Side-chain replacements in a minibinder against a flavodoxin-like protein

A loop tyrosine stood out in the binding site of the target, a flavodoxin-like domain-containing protein from Companilactobacillus. Flanked by a tryptophan and a histidine, it lay near a helical stretch rich in acidic residues.

Target sequence: MGLYLWEEKHMKSIVIYFSESGNTKKAAQFIAQETHSDIDELKPIKPYPDNYDQLVERSGDEIDNNIHPEIDKNLNFSDYNVIYLGYPTWYHRTPMIIDSFFDTYDLSSKTIIPFTTTYSSEFDESKPFIEKIASTKNVTLSPGFRANSNTEIKKYLAK

Starting binder, 68 residues: MITVTLTDGSEVVLAEDASEPTSSAPQYNVARMTLAELMARMRARGVTEEEDLEAVKLAYRKLRFGDQ

Co-folded model of the target and the binder:
Amino acid sequence: MGLYLWEEKHMKSIVIYFSESGNTKKAAQFIAQETHSDIDELKPIKPYPDNYDQLVERSGDEIDNNIHPEIDKNLNFSDYNVIYLGYPTWYHRTPMIIDSFFDTYDLSSKTIIPFTTTYSSEFDESKPFIEKIASTKNVTLSPGFRANSNTEIKKYLAK
Amino acid sequence: MITVTLTDGSEVVLAEDASEPTSSAPQYNVARMTLAELMARMRARGVTEEEDLEAVKLAYRKLRFGDQ
């Protein structure tokens, strides 16, 4: 009984990432290692195609038609106060599966730390989109960062 | 920048900025137009083959998608 309140004070973090090319996965794994966080992958129920042309066509259709791809509700966030949320920057914005994440889970009172992988752009391209999603939820959105290298990740984490 | 070679051998160039043309082929800045606008311009210039229209659509989407 007394341990119940002690457990509620335990600060835990998890890294949740969406990745198709593996770049975001690599960043997520390094963040989880550096922060001693748990890690899990955000996947749509219908997998994105491996073929690059089909991937860009499907993701474009999702954006154009405001489609939030269905995801499983198989994660439990009750033990976590902080969620590192990783995604590639697609179409100069967040992928639509990020909307699906916030649709599916009640993340009230959580701190969300977004990170993105890009070819050359900065976090500022996707920033307005993650801000808009978060503004409709009862979450604390922390400053996000570009996670294209371990150096950039360490620089953020040293703050 | 992506160059699309059409079935008649002609080319169209898609770019996301106002880069100087590197050829005489028509060039379109896709950061300033929607897919629907681009497709309307293709049809207006006489691009009618479905294969050509699909190739232009894919090139537009690849440019807007970005690399990972």
């Amino acid at each position: 009984m007394g341990l119940y309140l002690w457990e509620e004070k335990h600060m835990k973090s998890i890294v949740i990432y969406f990745s198709e090319s593996g770049n975001t996965k690599k960043a997520a794994q390094f963040i989880a290692q550096e922060t001693h966080s748990d890690i899990d992958e955000l996947k749509p129920i219908k997998p994105y195609p491996d073929n690059y042309d089909q991937l860009v066509e499907r993701s474009g259709d999702e954006i154009d038609n405001n489609i939030h791809p269905e995801i499983d509700k198989n994660l439990n966030f009750s033990d976590y106060n902080v969620i590192y949320l990783g995604y590639p920057t697609w179409y100069h914005r967040t992928p639509m599966i990020i909307d699906s994440f916030f649709d599916t889970y009640d993340l009230s009172s959580k701190t969300i730390i977004p990170f993105t992988t890009t070819y050359s752009s900065e976090f500022d391209e996707s920033k307005p989109f993650i801000e808009k999603i978060a503004s409709t939820k009862n979450v604390t959105l922390s400053p996000g960062f570009r996670a294209n290298s371990n150096t950039e990740i360490k620089k953020y984490l040293a703050k | 920048m992506i160059t699309v070679t059409l079935t008649d051998g002609s080319e169209v160039v898609l770019a996301e900025d106002a880069s100087e043309p590197t050829s005489s082929a028509p060039q379109y800045n896709v950061a300033r137009m929607t897919l629907a606008e681009l497709m309307a311009r293709m049809r207006a210039r006489g691009v009618t083959e479905e294969e050509d229209l699909e190739a232009v659509k894919l090139a537009y989407r690849k440019l807007r998608f970005g690399d990972q």

All structures and effects were computed rather than measured, each effect being inferred from a modelled interface. At the start, the binder's second helix presented Leu58, Arg61, Lys62, Arg64 and Phe65 to the target, and its loops made further contacts through Glu16, Asp67 and Gln68. Each step altered the best design so far and was judged against it.

Step 1. Tyrosines in place of the binder's Leu58 and Gln68 had a strongly negative predicted effect. Leu58 had rested against target Asp53 and Glu57, while the terminal Gln68 had touched target Trp90 and hydrogen-bonded to Asn23 and Thr89. The variant could not be placed reliably, and the loss could not be assigned to either ring alone.

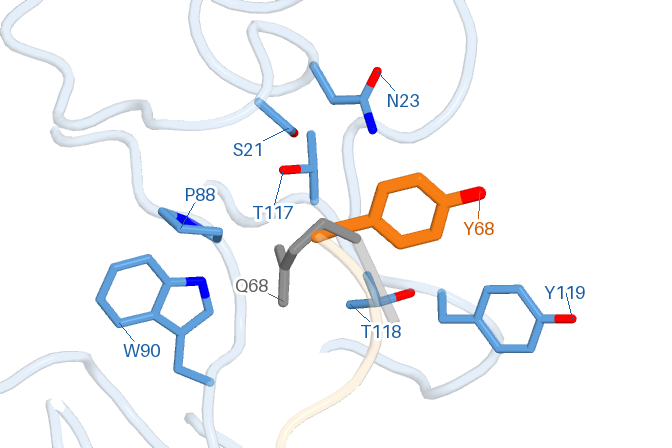
Tyrosine in place of Gln68 near target Asn23, Trp90 and Tyr119, with the old side chain gray, the new one orange and target residues blue. Only one of the repeated predictions is pictured each time, with dashes for its possible hydrogen bonds; only those that persist from model to model count as bonds in the text.

Step 2. With methionine in place of Arg64, the predicted effect was neutral, and arginine stayed. Both side chains lay against target Tyr91, suggesting that this contact relied more on a long, flexible chain than on charge. Binder Gln68 lost its contacts with target Thr89 and Trp90 at no evident cost.

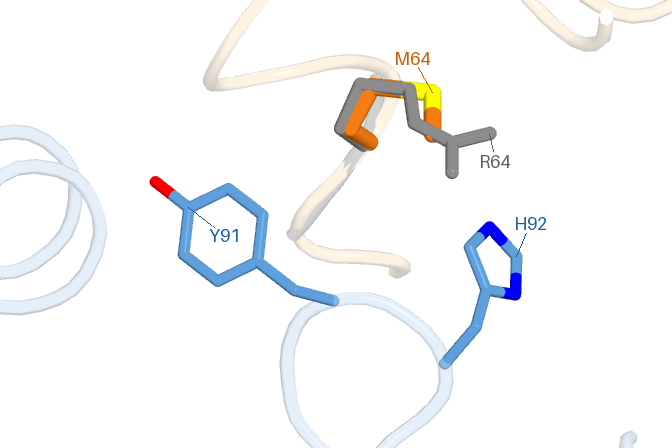
Methionine in place of Arg64, beside target Tyr91 and His92.

Step 3. Glycine in place of Ser23 and isoleucine in place of Met39 left the prediction essentially unchanged and were not kept. These binder positions, in a loop and the first helix respectively, had no lasting contact with the target before or after.

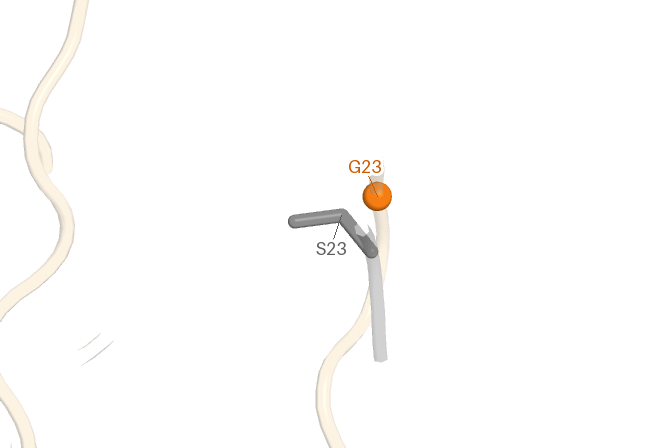
Glycine in place of Ser23, with no target residue near enough to draw.

Step 4. For tyrosine in place of Arg64, the predicted effect was negative. Arginine had leaned on target Tyr91, and a rigid ring may have fitted there less well than arginine or methionine. The variant's position was too uncertain to confirm this.

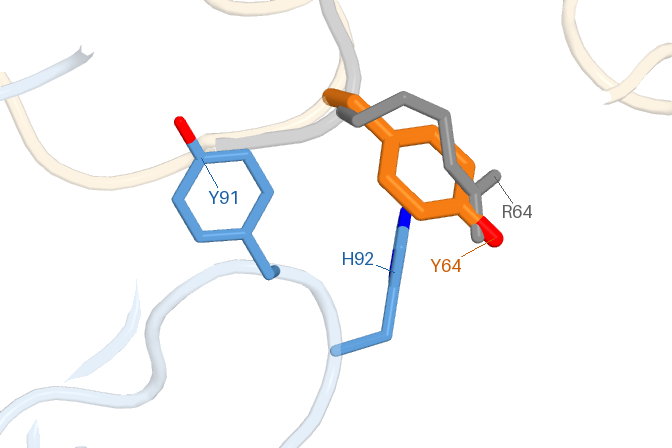
Tyrosine in place of Arg64, with target Tyr91 and His92.

Step 5. Alanine in place of Arg61 produced a large negative predicted effect. Arginine had lain along target Glu57 and Gly60 and formed salt bridges with Asp61 and Asp64. A methyl group offers neither that reach nor that charge, which probably explained why no dependable arrangement of the complex emerged.

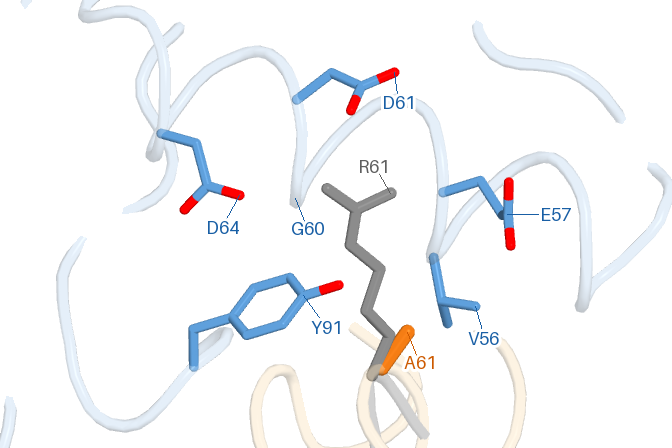
Alanine in place of Arg61, overlaid on the earlier design's pose near target Glu57, Gly60, Asp61 and Asp64.

Step 6. Glycine in place of Asp67 had a positive predicted effect and was carried forward. In the binder's tail, aspartate had touched target Tyr119, whereas glycine only grazed target Tyr52, and binder Gln68 lost its contacts with target Thr89 and Trp90. The contacts did not explain the gain, though a freer backbone or less negative charge near an acidic site may have helped.

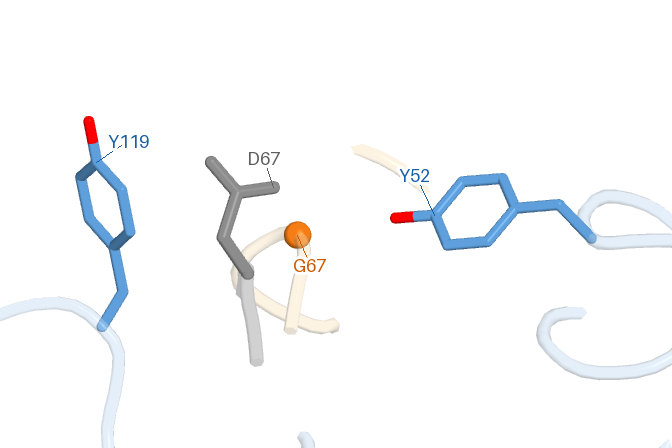
Glycine in place of Asp67, with target Tyr52 and Tyr119.

Step 7. With alanine in place of Glu54, the predicted effect was positive, and this replacement joined Gly67 in the best design so far. The glutamate, on the binder's second helix, had sat close to the like charge of target Glu57. Alanine made no persistent contact, so the benefit probably came from relieving repulsion.

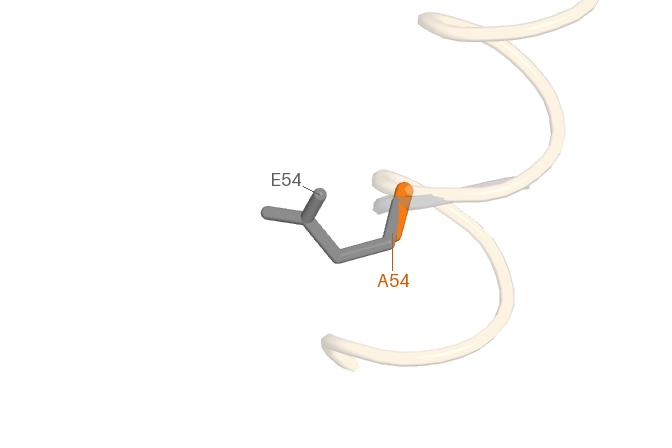
Alanine in place of Glu54, with no target residue within drawing range.

Step 8. Lysine in place of Arg61 had a strongly negative predicted effect. By now the arginine formed salt bridges with target Glu57, Asp61 and Asp64, hydrogen-bonded to the Glu57 backbone and touched Gly60 and Tyr91. Lysine preserved the charge, yet the variant found no reliable placement. This suggested a need for arginine's broad guanidinium group, which can engage several partners at once.

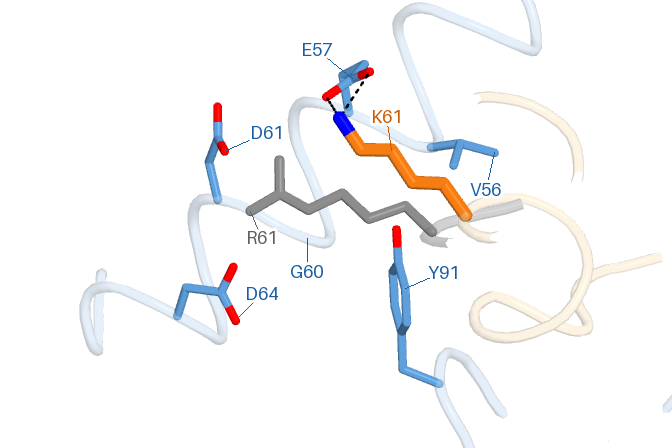
Lysine in place of Arg61, among target Glu57, Asp61, Asp64 and Tyr91.

Step 9. For aspartate in place of Glu16 together with valine in place of Phe65, the predicted effect was sharply negative. Glu16 had hydrogen-bonded to target His92. Phe65 had nestled among target Tyr52, Leu55, Val56, Trp90 and Tyr91, its backbone hydrogen-bonded to that of Tyr91. Valine was plausibly too small for this pocket, but the modelled complex was uncertain and neither replacement was tested alone.

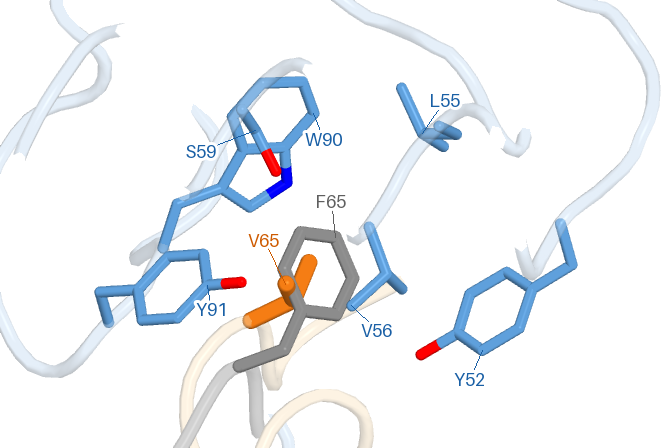
Valine in place of Phe65, amid target Tyr52, Leu55, Val56, Trp90 and Tyr91.

Step 10. Alanine in place of Arg61, paired with tyrosine in place of Gln68, gave a strongly negative predicted effect. The binder could not be positioned with confidence. Gln68 had by then only brushed target Tyr52, and alanine alone had been very costly in step 5, so losing the arginine's salt bridges was the likelier cause.

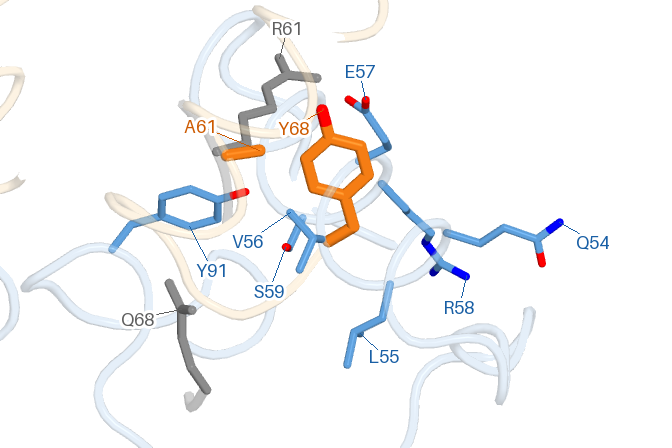
Tyrosine in place of Gln68 and alanine in place of Arg61, overlaid on the earlier design's pose near target Leu55, Val56, Glu57 and Tyr91.

Step 11. Arginine in place of Pro21 was neutral in its predicted effect and was not retained. Neither residue in this binder loop engaged the target consistently, so the added positive charge apparently found no partner.

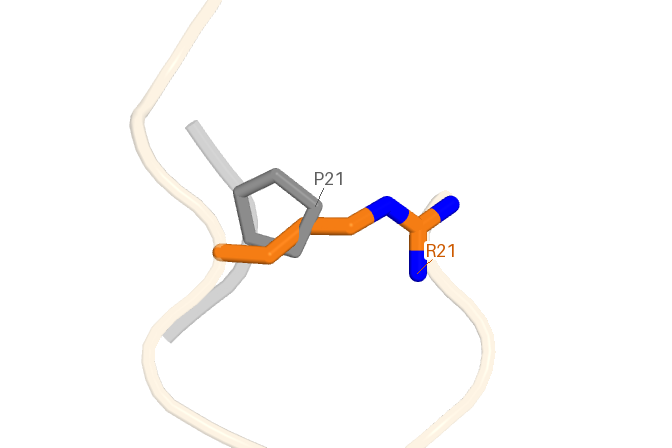
Arginine in place of Pro21, with no target residue close enough to show.

Step 12. Tyrosine in place of Arg64, now alongside Ala54 and Gly67, had a negative predicted effect. Like arginine, it lay against target Tyr91, and it added a backbone hydrogen bond to that residue and contact with His92. Other binder residues gained contacts with target Val56 and Thr118, while binder Glu16 lost its hydrogen bond to His92. These exchanges did not clearly explain the decline, and they showed that added contacts need not improve a design.

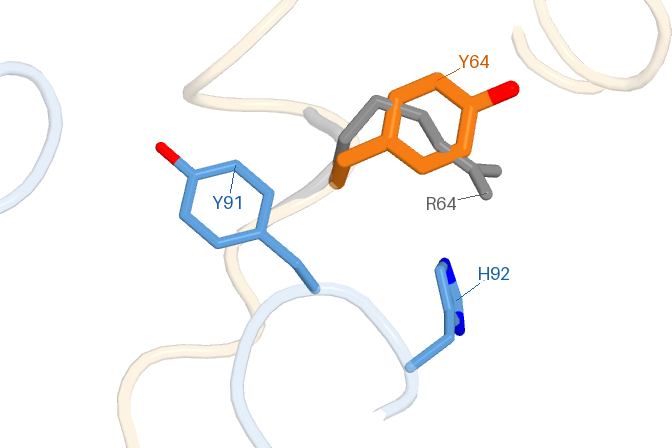
Tyrosine in place of Arg64, next to target Tyr91 and His92.

Step 13. With aspartate in place of Leu35 and lysine in place of Arg61, the predicted effect was strongly negative. Leu35, on the binder's first helix, had skimmed target Asp64, whereas aspartate made no stable contact. Lysine held only target Glu57, giving up the salt bridges to Asp61 and Asp64. That shrunken network offered a likely explanation, consistent with step 8, although the new acid may also have contributed.

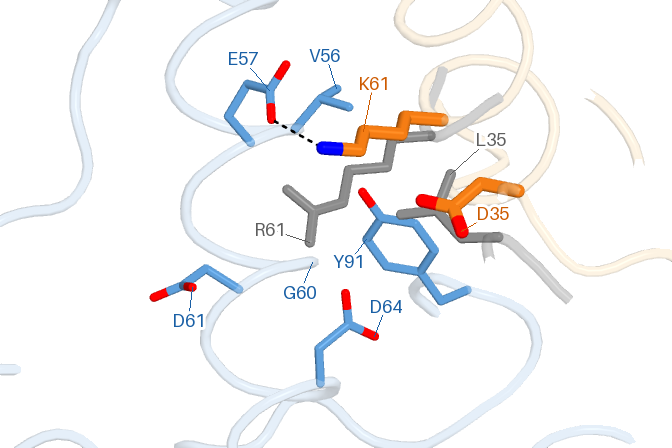
Lysine in place of Arg61 and aspartate in place of Leu35, with target Glu57, Asp61 and Asp64.

Step 14. Asparagine in place of Ala31 and isoleucine in place of Met33 had a positive predicted effect, and both loop replacements were kept. Asn31 came lightly against target His92, which alanine had not engaged, while position 33 remained without a regular contact. Binder Lys62 gained contact with target Val56, and binder Glu16 lost its hydrogen bond to His92. These small shifts gave no clear explanation, and neither replacement could be credited separately.

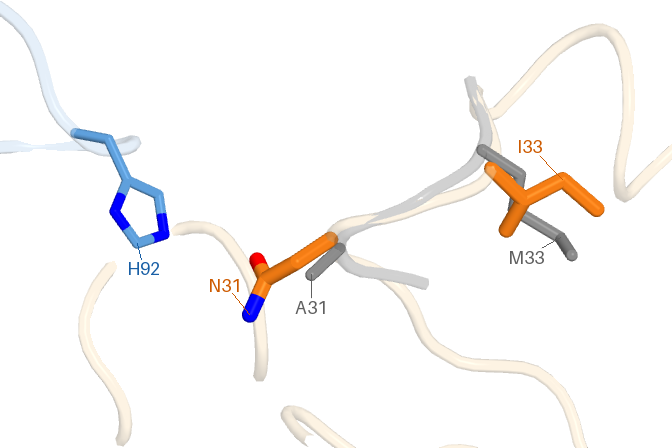
Asparagine in place of Ala31 and isoleucine in place of Met33, with target His92.

Step 15. For glutamine in place of Asn31 and tryptophan in place of Phe65, the predicted effect was large and negative. Glutamine lost the light touch on target His92, while tryptophan retained phenylalanine's pocket neighbours and backbone hydrogen bond. Binder Arg61 shifted its packing from target Tyr91 to Glu57, and binder Lys62 and Arg64 lost target Val56 and His92 respectively. The larger ring may have displaced the helix, though a role for glutamine could not be excluded.

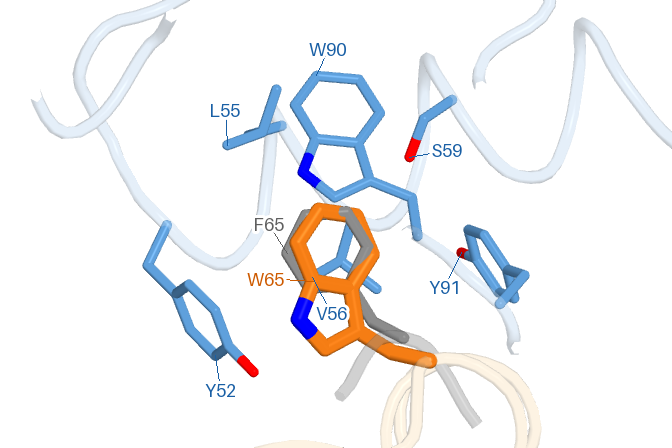
Tryptophan in place of Phe65, among target Tyr52, Leu55, Val56, Trp90 and Tyr91.

Step 16. Serine in place of Glu49 had a neutral predicted effect and was not adopted. This binder loop position made no sustained target contact with either side chain, suggesting that removing an acid helped little away from the interface.

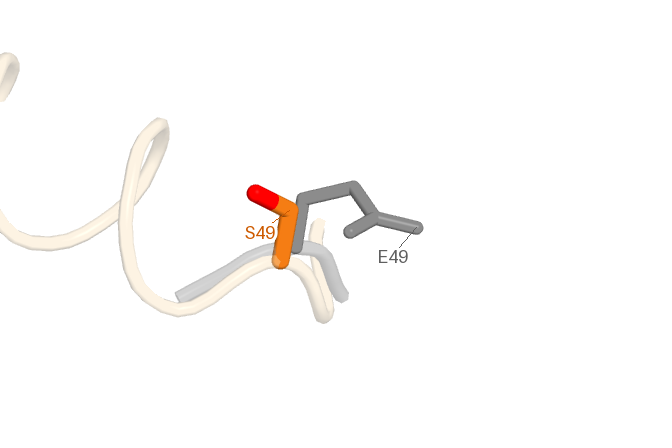
Serine in place of Glu49, with no target residue near enough to appear.

The best design overall came from step 14 and carried Asn31, Ile33, Ala54 and Gly67. Relative to the start, their combined predicted effect was strongly positive, and the interface was modelled with confidence.

Final binder sequence: MITVTLTDGSEVVLAEDASEPTSSAPQYNVNRITLAELMARMRARGVTEEEDLAAVKLAYRKLRFGGQ

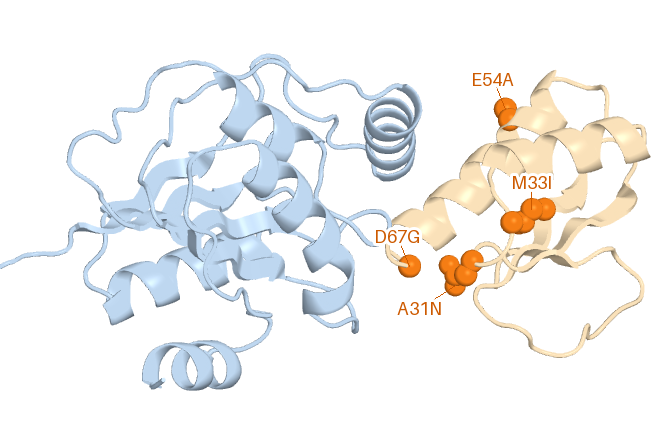
The whole final complex, with the target pale blue, the binder pale orange and side chains that differ from the start as orange spheres.

The predictions favored a binder whose second helix met both the acidic and the hydrophobic parts of the site. Position 61 called for arginine, bridging target Glu57, Asp61 and Asp64, and neither alanine nor lysine could stand in. Phenylalanine was favored at position 65, in the pocket lined by target Tyr52, Leu55, Val56, Trp90 and Tyr91, although smaller and larger residues were tried only alongside other replacements. Position 64 suited a flexible chain, arginine or methionine, against target Tyr91. Binder Leu58 and Lys62 completed the helical face, the latter pairing with target Asp53, but neither was varied alone.

Around this core, the predictions favored small, uncharged residues at binder positions 54 and 67, and the pairing of Asn31 with Ile33. They argued against acids at 54 and 67, tyrosine at 64, and replacements that disturbed Arg61 or Phe65.